The target is a BON domain-containing protein from Bacillota.

Target sequence: MALEEDVLKEFWGQVKADPDLAAQAITARFEGRVVYLSGTCATWDQVVRCGHIAGALPGVKGVINDLKTRG

Starting nanobody, numbered sequentially rather than by an antibody scheme: QVQLVESGGGLVQPGGSLRLSCAASGSIFSLRSYGWYRQAPGKQRELVAHISSDGSTYYADSVKGRFTISRDNAKNTVYLQMNSLKPEDTAVYYCNEGLSYRDSRGRIIIFISDSWGQGTQVTVSS

Predicted starting complex, target first:
């Protein structure tokens, strides 16, 4: 529980500090050492970067990236 | 558009075994990754096991040592061998098609499709 809260807190801290990502419609949850990302981003680069941010967090073993581009 | 058909679920006693199958069509199977997910009542869908196009695998901690994912590229089919089943394994099991890679630190990154099959029910009860 504390680890899960810390992982999501750190994820959102990094996303909100990145001007390219802060305005994107991202949803994240963390369960069983996996981050599940969903929502939309303007570009594929943003989708990939969210996945890399999530994957680099302590305690994360995998990322399910279900983010889509808006076009 | 990929089509996915899961089968092989059923009712088993604790300690029993089942083998799930996922038949895929509508894509180039050998270039894709596949994963098994499960959803128990009142819970969100969770990753159980994943197999990349090169055959490398990932397992949730809750199933390591008990479940084995495999693929048969000649039959466009993915399998999940489930041994030593427990009541907490009770769920609807879904397969999903995607693309995956390992990042520079070895974490598995999986891009999933929006295409889900009907799933197959696994019930483990005494």

Every structure and binding outcome here is a prediction from a modeled interface, not a measurement.

## Mutant 1

What's the verdict on R107K+I110A+F111L? Strongly detrimental, by prediction. All three sit in the binder's CDR3 loop. In the parent, R107 hydrogen-bonds to the backbone of target G55 and V60, I110 pairs backbones with target V63 and N65 while covering I64, and F111 rests against that N65. The mutant has no reliable pose, perhaps because the smaller side chains together give the loop too little support.

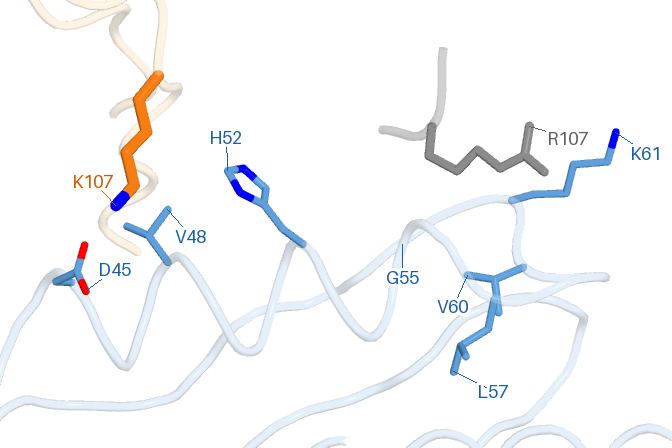
R107K overlaid on the parent's pose near target G55, V60 and K61, with the old side chain gray, the new one orange and the target blue. These views use one predicted model apiece and draw its polar contacts as dashes; the description keeps to bonds found in a majority of the models.

## Mutant 2

Would you expect I109V+I110R to loosen the binder's hold? Yes, the predicted hold is far looser, with no dependable pose. Valine shortens the side chain that meets target V63, and arginine brings a charge beside the target's hydrophobic I64. Either could be costly.

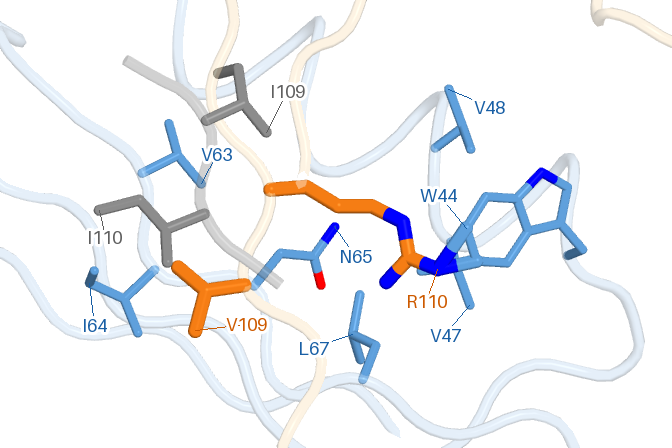
I109V and I110R near target V63, I64 and N65.

## Mutant 3

What might R105L+R107H+I112H do to binding? Probably weaken it greatly, as the model finds no convincing placement. The parent's arginines hydrogen-bond to the target backbone at G55, A56 and V60, which leucine's side chain cannot do and histidine may be too short for. Histidine also makes the contact with target I64 more polar.

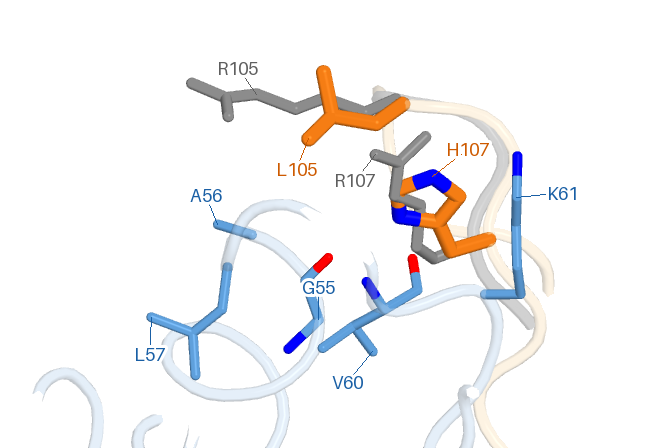
R105L and R107H near target G55, A56 and V60.

## Mutant 4

How does I110L+F111G+D114H fare? Much worse in the prediction, with no trustworthy pose. The mutations reshape the side chain over target I64, remove the ring against target N65 and give up the acid that pairs with target K68. Flexible glycine may also unsettle the binder's strand.

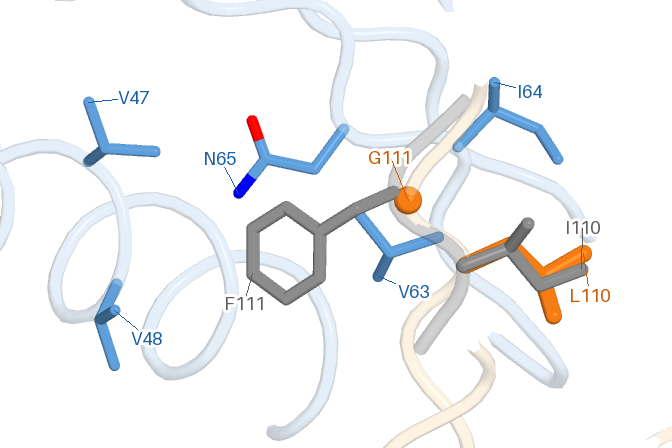
I110L and F111G overlaid on the parent's pose near target V63, I64 and N65.

## Mutant 5

Does Y101H+R105Y+I110M loosen the hold? Yes, it is predicted to, and the pose changes. Position 101 loses its hydrogen bond to target H52, while 105 trades target A56 for a backbone bond to K68. M110 still pairs with target V63 but leaves N65 and I64, suggesting a less complete strand pairing.

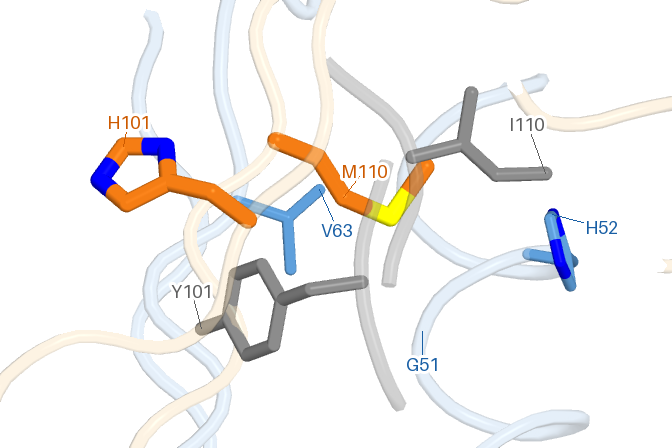
Y101H and I110M near target H52 and V63, with the parent overlaid on the new pose.

## Mutant 6

What should D103G+R105N+F111R do to binding? Probably weaken it sharply. Position 103 still only grazes the target, N105 bonds to the backbone of target G55, and R111 adds hydrogen bonds to target N65 and L67. But binder Y101, I108 and I112 lose their bonds to target H52, K61 and K68, respectively. The new polar contacts seem not to make up for that.

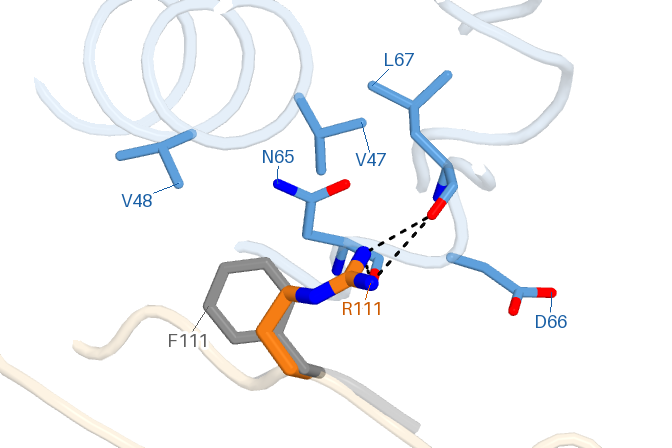
F111R near target N65, D66 and L67.

## Mutant 7

And the verdict on R105N+I112P? Beneficial, by prediction, so this becomes the parent. N105 merely brushes target G55 and A56, while P112 stays against target I64 and D66 but loses the backbone bond to K68. These losses don't explain the gain, though proline may stiffen the loop in a useful shape.

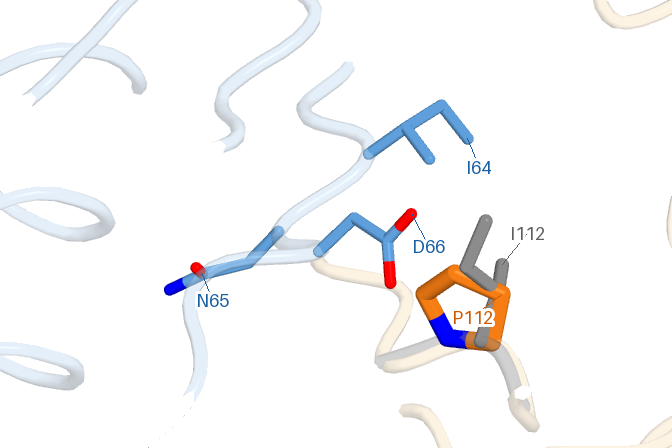
I112P beside target I64, N65 and D66.

## Mutant 8

Would D54G+L99F+F111Y loosen the hold? No, the modeled hold tightens, and all three carry forward. Neither 54, in CDR2, nor 99, in CDR3, touches the target consistently before or after. Y111 lies against target W44 and N65, as the parent's phenylalanine does, so the contacts leave the improvement unexplained.

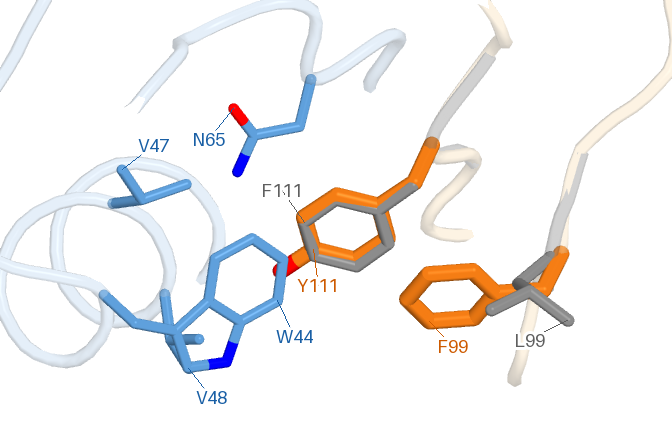
L99F and F111Y, with target W44, V48 and N65.

## Mutant 9

What would you expect from N105L+I110V+D114N? Probably weaker binding. Position 105 still skims target A56, and V110 keeps the strand pairing and the contact with target I64. However, N114 turns a salt bridge with target K68 into a hydrogen bond, and binder D61 loses a salt bridge the parent makes to target K61. Those losses may outweigh the like-charge contacts that also disappear.

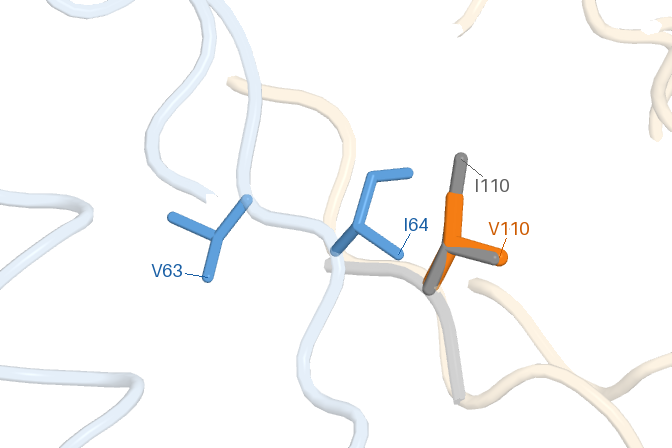
I110V beside target V63 and I64.

## Mutant 10

Where does R107K+I110S+Y111F land? Far below the parent in predicted binding, with no credible pose. Phenylalanine has already served at 111, so suspicion falls on lysine's shorter reach toward the target backbone and on small, polar serine over target I64.

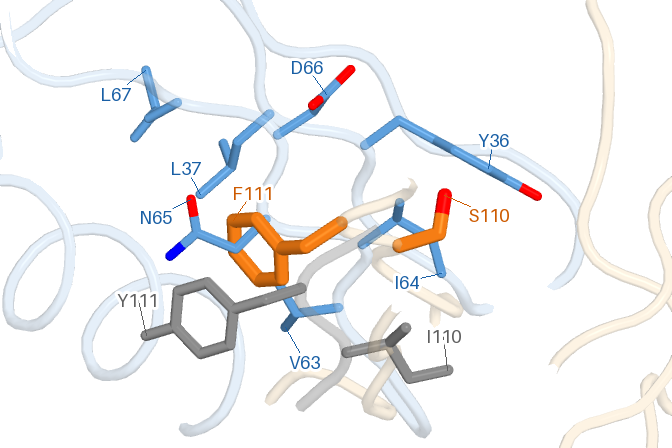
I110S and Y111F overlaid on the parent's pose near target I64 and N65.

## Mutant 11

Will F99I+D103L+R107Q loosen the hold? No, it is predicted to tighten, making this the new parent. Position 99 still has no steady contact. Where aspartate only grazed target G55, L103 settles against both G55 and H52, a helix surface that plausibly suits a nonpolar side chain. Q107 keeps the bond to target V60 and the contact with K61, and binder N105 takes over bonding to G55. The three mutations share the credit.

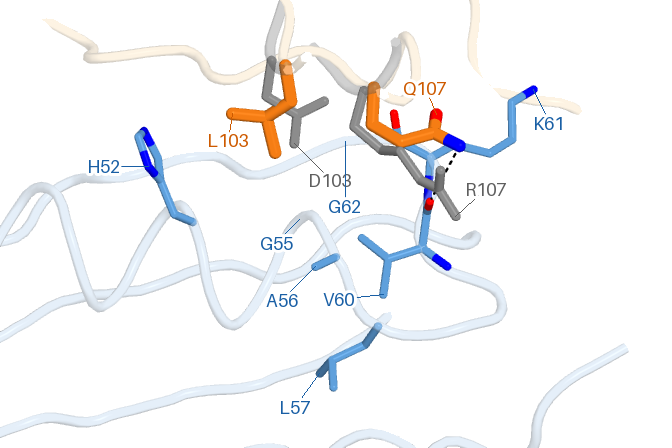
D103L and R107Q near target H52, G55, V60 and K61.

## Mutant 12

What might Q107R+Y111G+P112G do to binding? Probably weaken it severely, since no pose is dependable. Arginine has docked well at 107 before, making the glycines likelier culprits. They strip away the side chains against target W44, N65, I64 and D66, and should make the loop floppier.

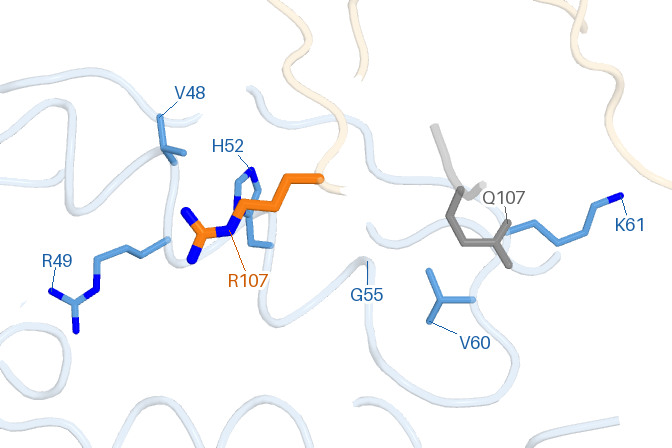
Q107R overlaid on the parent's pose near target G55, V60 and K61.

## Mutant 13

What's the call on Y58E+P112R? Neutral, by prediction, so the parent stays. In CDR2, E58 keeps only a faint touch on target K61, although binder Y59 gains a backbone bond to it. R112 still meets target I64 and forms a salt bridge with D66. Gains and losses may cancel.

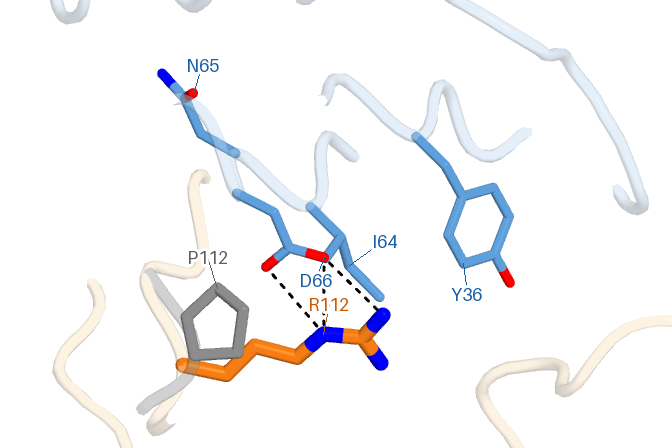
P112R beside target I64 and D66.

## Mutant 14

Should Y58D+Y101T+I109L loosen the hold? Yes, drastically in the model, which cannot place the binder reliably. Short side chains replace the tyrosines that reach target K61 and H52, and leucine changes the shape presented to target V63. Their separate effects are unknown.

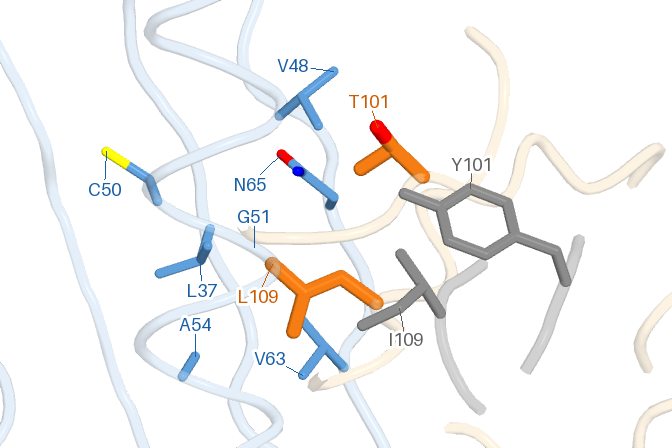
Y101T and I109L overlaid on the parent's pose near target V48, G51 and V63.

## Mutant 15

How might Y59F+I109V+Y111I affect binding? They probably weaken it. Position 59 loses its slight touch on target K61, V109 still meets target V63, and I111 keeps target W44 but not N65. Binder Y101 and I108 also lose their bonds to target H52 and K61, so smaller side chains may seat the loop less well.

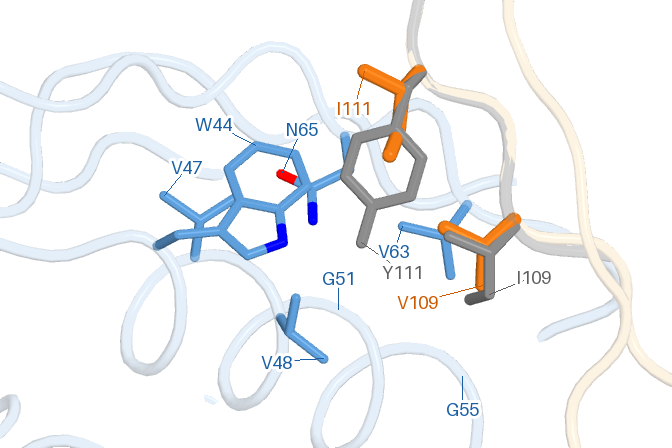
I109V and Y111I near target W44, V63 and N65.

## Mutant 16

What's the verdict on Q107Y+Y111A+P112H? Highly detrimental, by prediction, with no convincing pose. A bulky ring replaces the amide bonded to target V60, alanine removes the ring against target W44 and N65, and histidine gives up proline's rigidity beside target I64. Any of these could contribute.

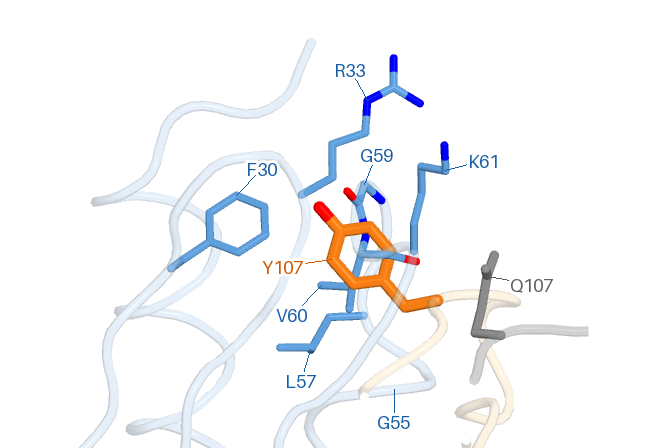
Q107Y overlaid on the parent's pose near target G55, V60 and K61.

## Mutant 17

Would you expect L103D+Q107R+P112L to loosen the hold? Yes, the predicted hold is much looser. D103 leaves target H52 and hardly meets G55. R107 bonds to G55 again as binder N105 lets go of it, while L112 keeps proline's contacts. Losing leucine's cover of the helix is a plausible cause, though it isn't tested alone.

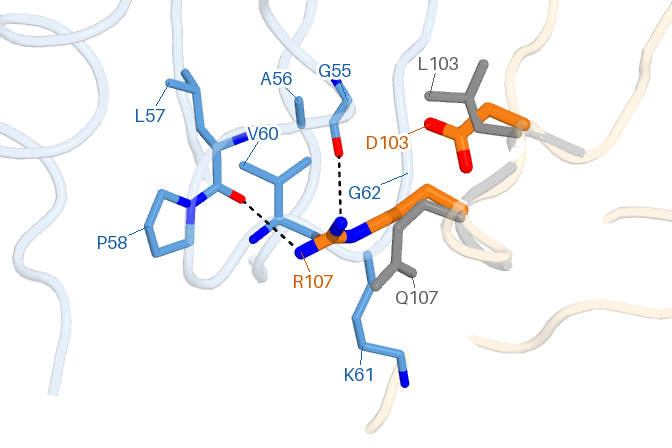
L103D and Q107R near target G55, V60 and K61.

## Mutant 18

What should N105R+Q107R+P112I do to binding? Probably weaken it. All three restore starting residues, and I112 regains its backbone bond to target K68. But R105 finds no steady partner, R107 bonds to target G55 instead of V60, and binder L103 slips off target H52, which binder I109 now touches. The longer arginines may fit poorly around L103.

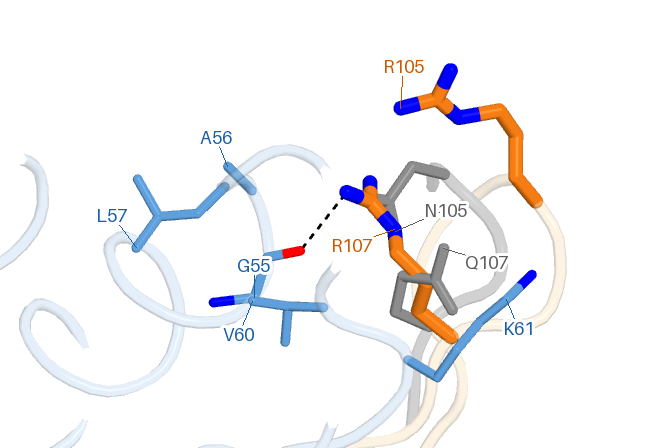
N105R and Q107R near target G55, A56 and V60.

## What this target wants

The best design is mutant 11, predicted to bind far better than the start, with a confidently modeled interface. It carries D54G+L99I+D103L+R105N+R107Q+F111Y+I112P.

Final sequence: QVQLVESGGGLVQPGGSLRLSCAASGSIFSLRSYGWYRQAPGKQRELVAHISSGGSTYYADSVKGRFTISRDNAKNTVYLQMNSLKPEDTAVYYCNEGISYRLSNGQIIIYPSDSWGQGTQVTVSS

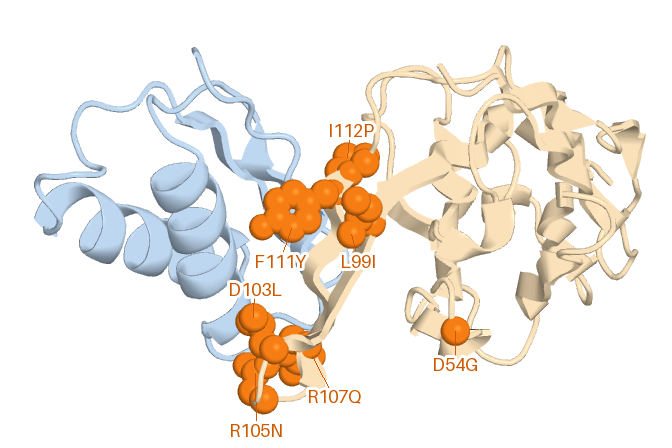
The final complex, with the target pale blue, the binder pale orange and side chains that differ from the start as orange spheres.

The predictions favor a CDR3 strand whose I108 and I110 pair backbones with target K61, V63 and N65. Keep isoleucine at 109 against target V63 and at 110 over target I64, and an aromatic ring at 111 against target W44 and N65. Position 112 suits proline, with arginine apparently tolerated beside target D66, and D114 supplies a salt bridge to target K68.

Around the target's helix, the models favor Y101 bonding to H52, nonpolar L103 covering H52 and G55, and neutral amides at 105 and 107 bonding to the backbone of G55 and V60. The binder's framework adds Y37 and L47 against target I64, and D61 paired with target R33 and K61.

The predictions disfavor replacing I110, shrinking Y101 or the ring at 111, putting glycine into the pairing strand, and returning charges to 103, 105 and 107. Since every mutant combines mutations, these preferences are inferred rather than isolated.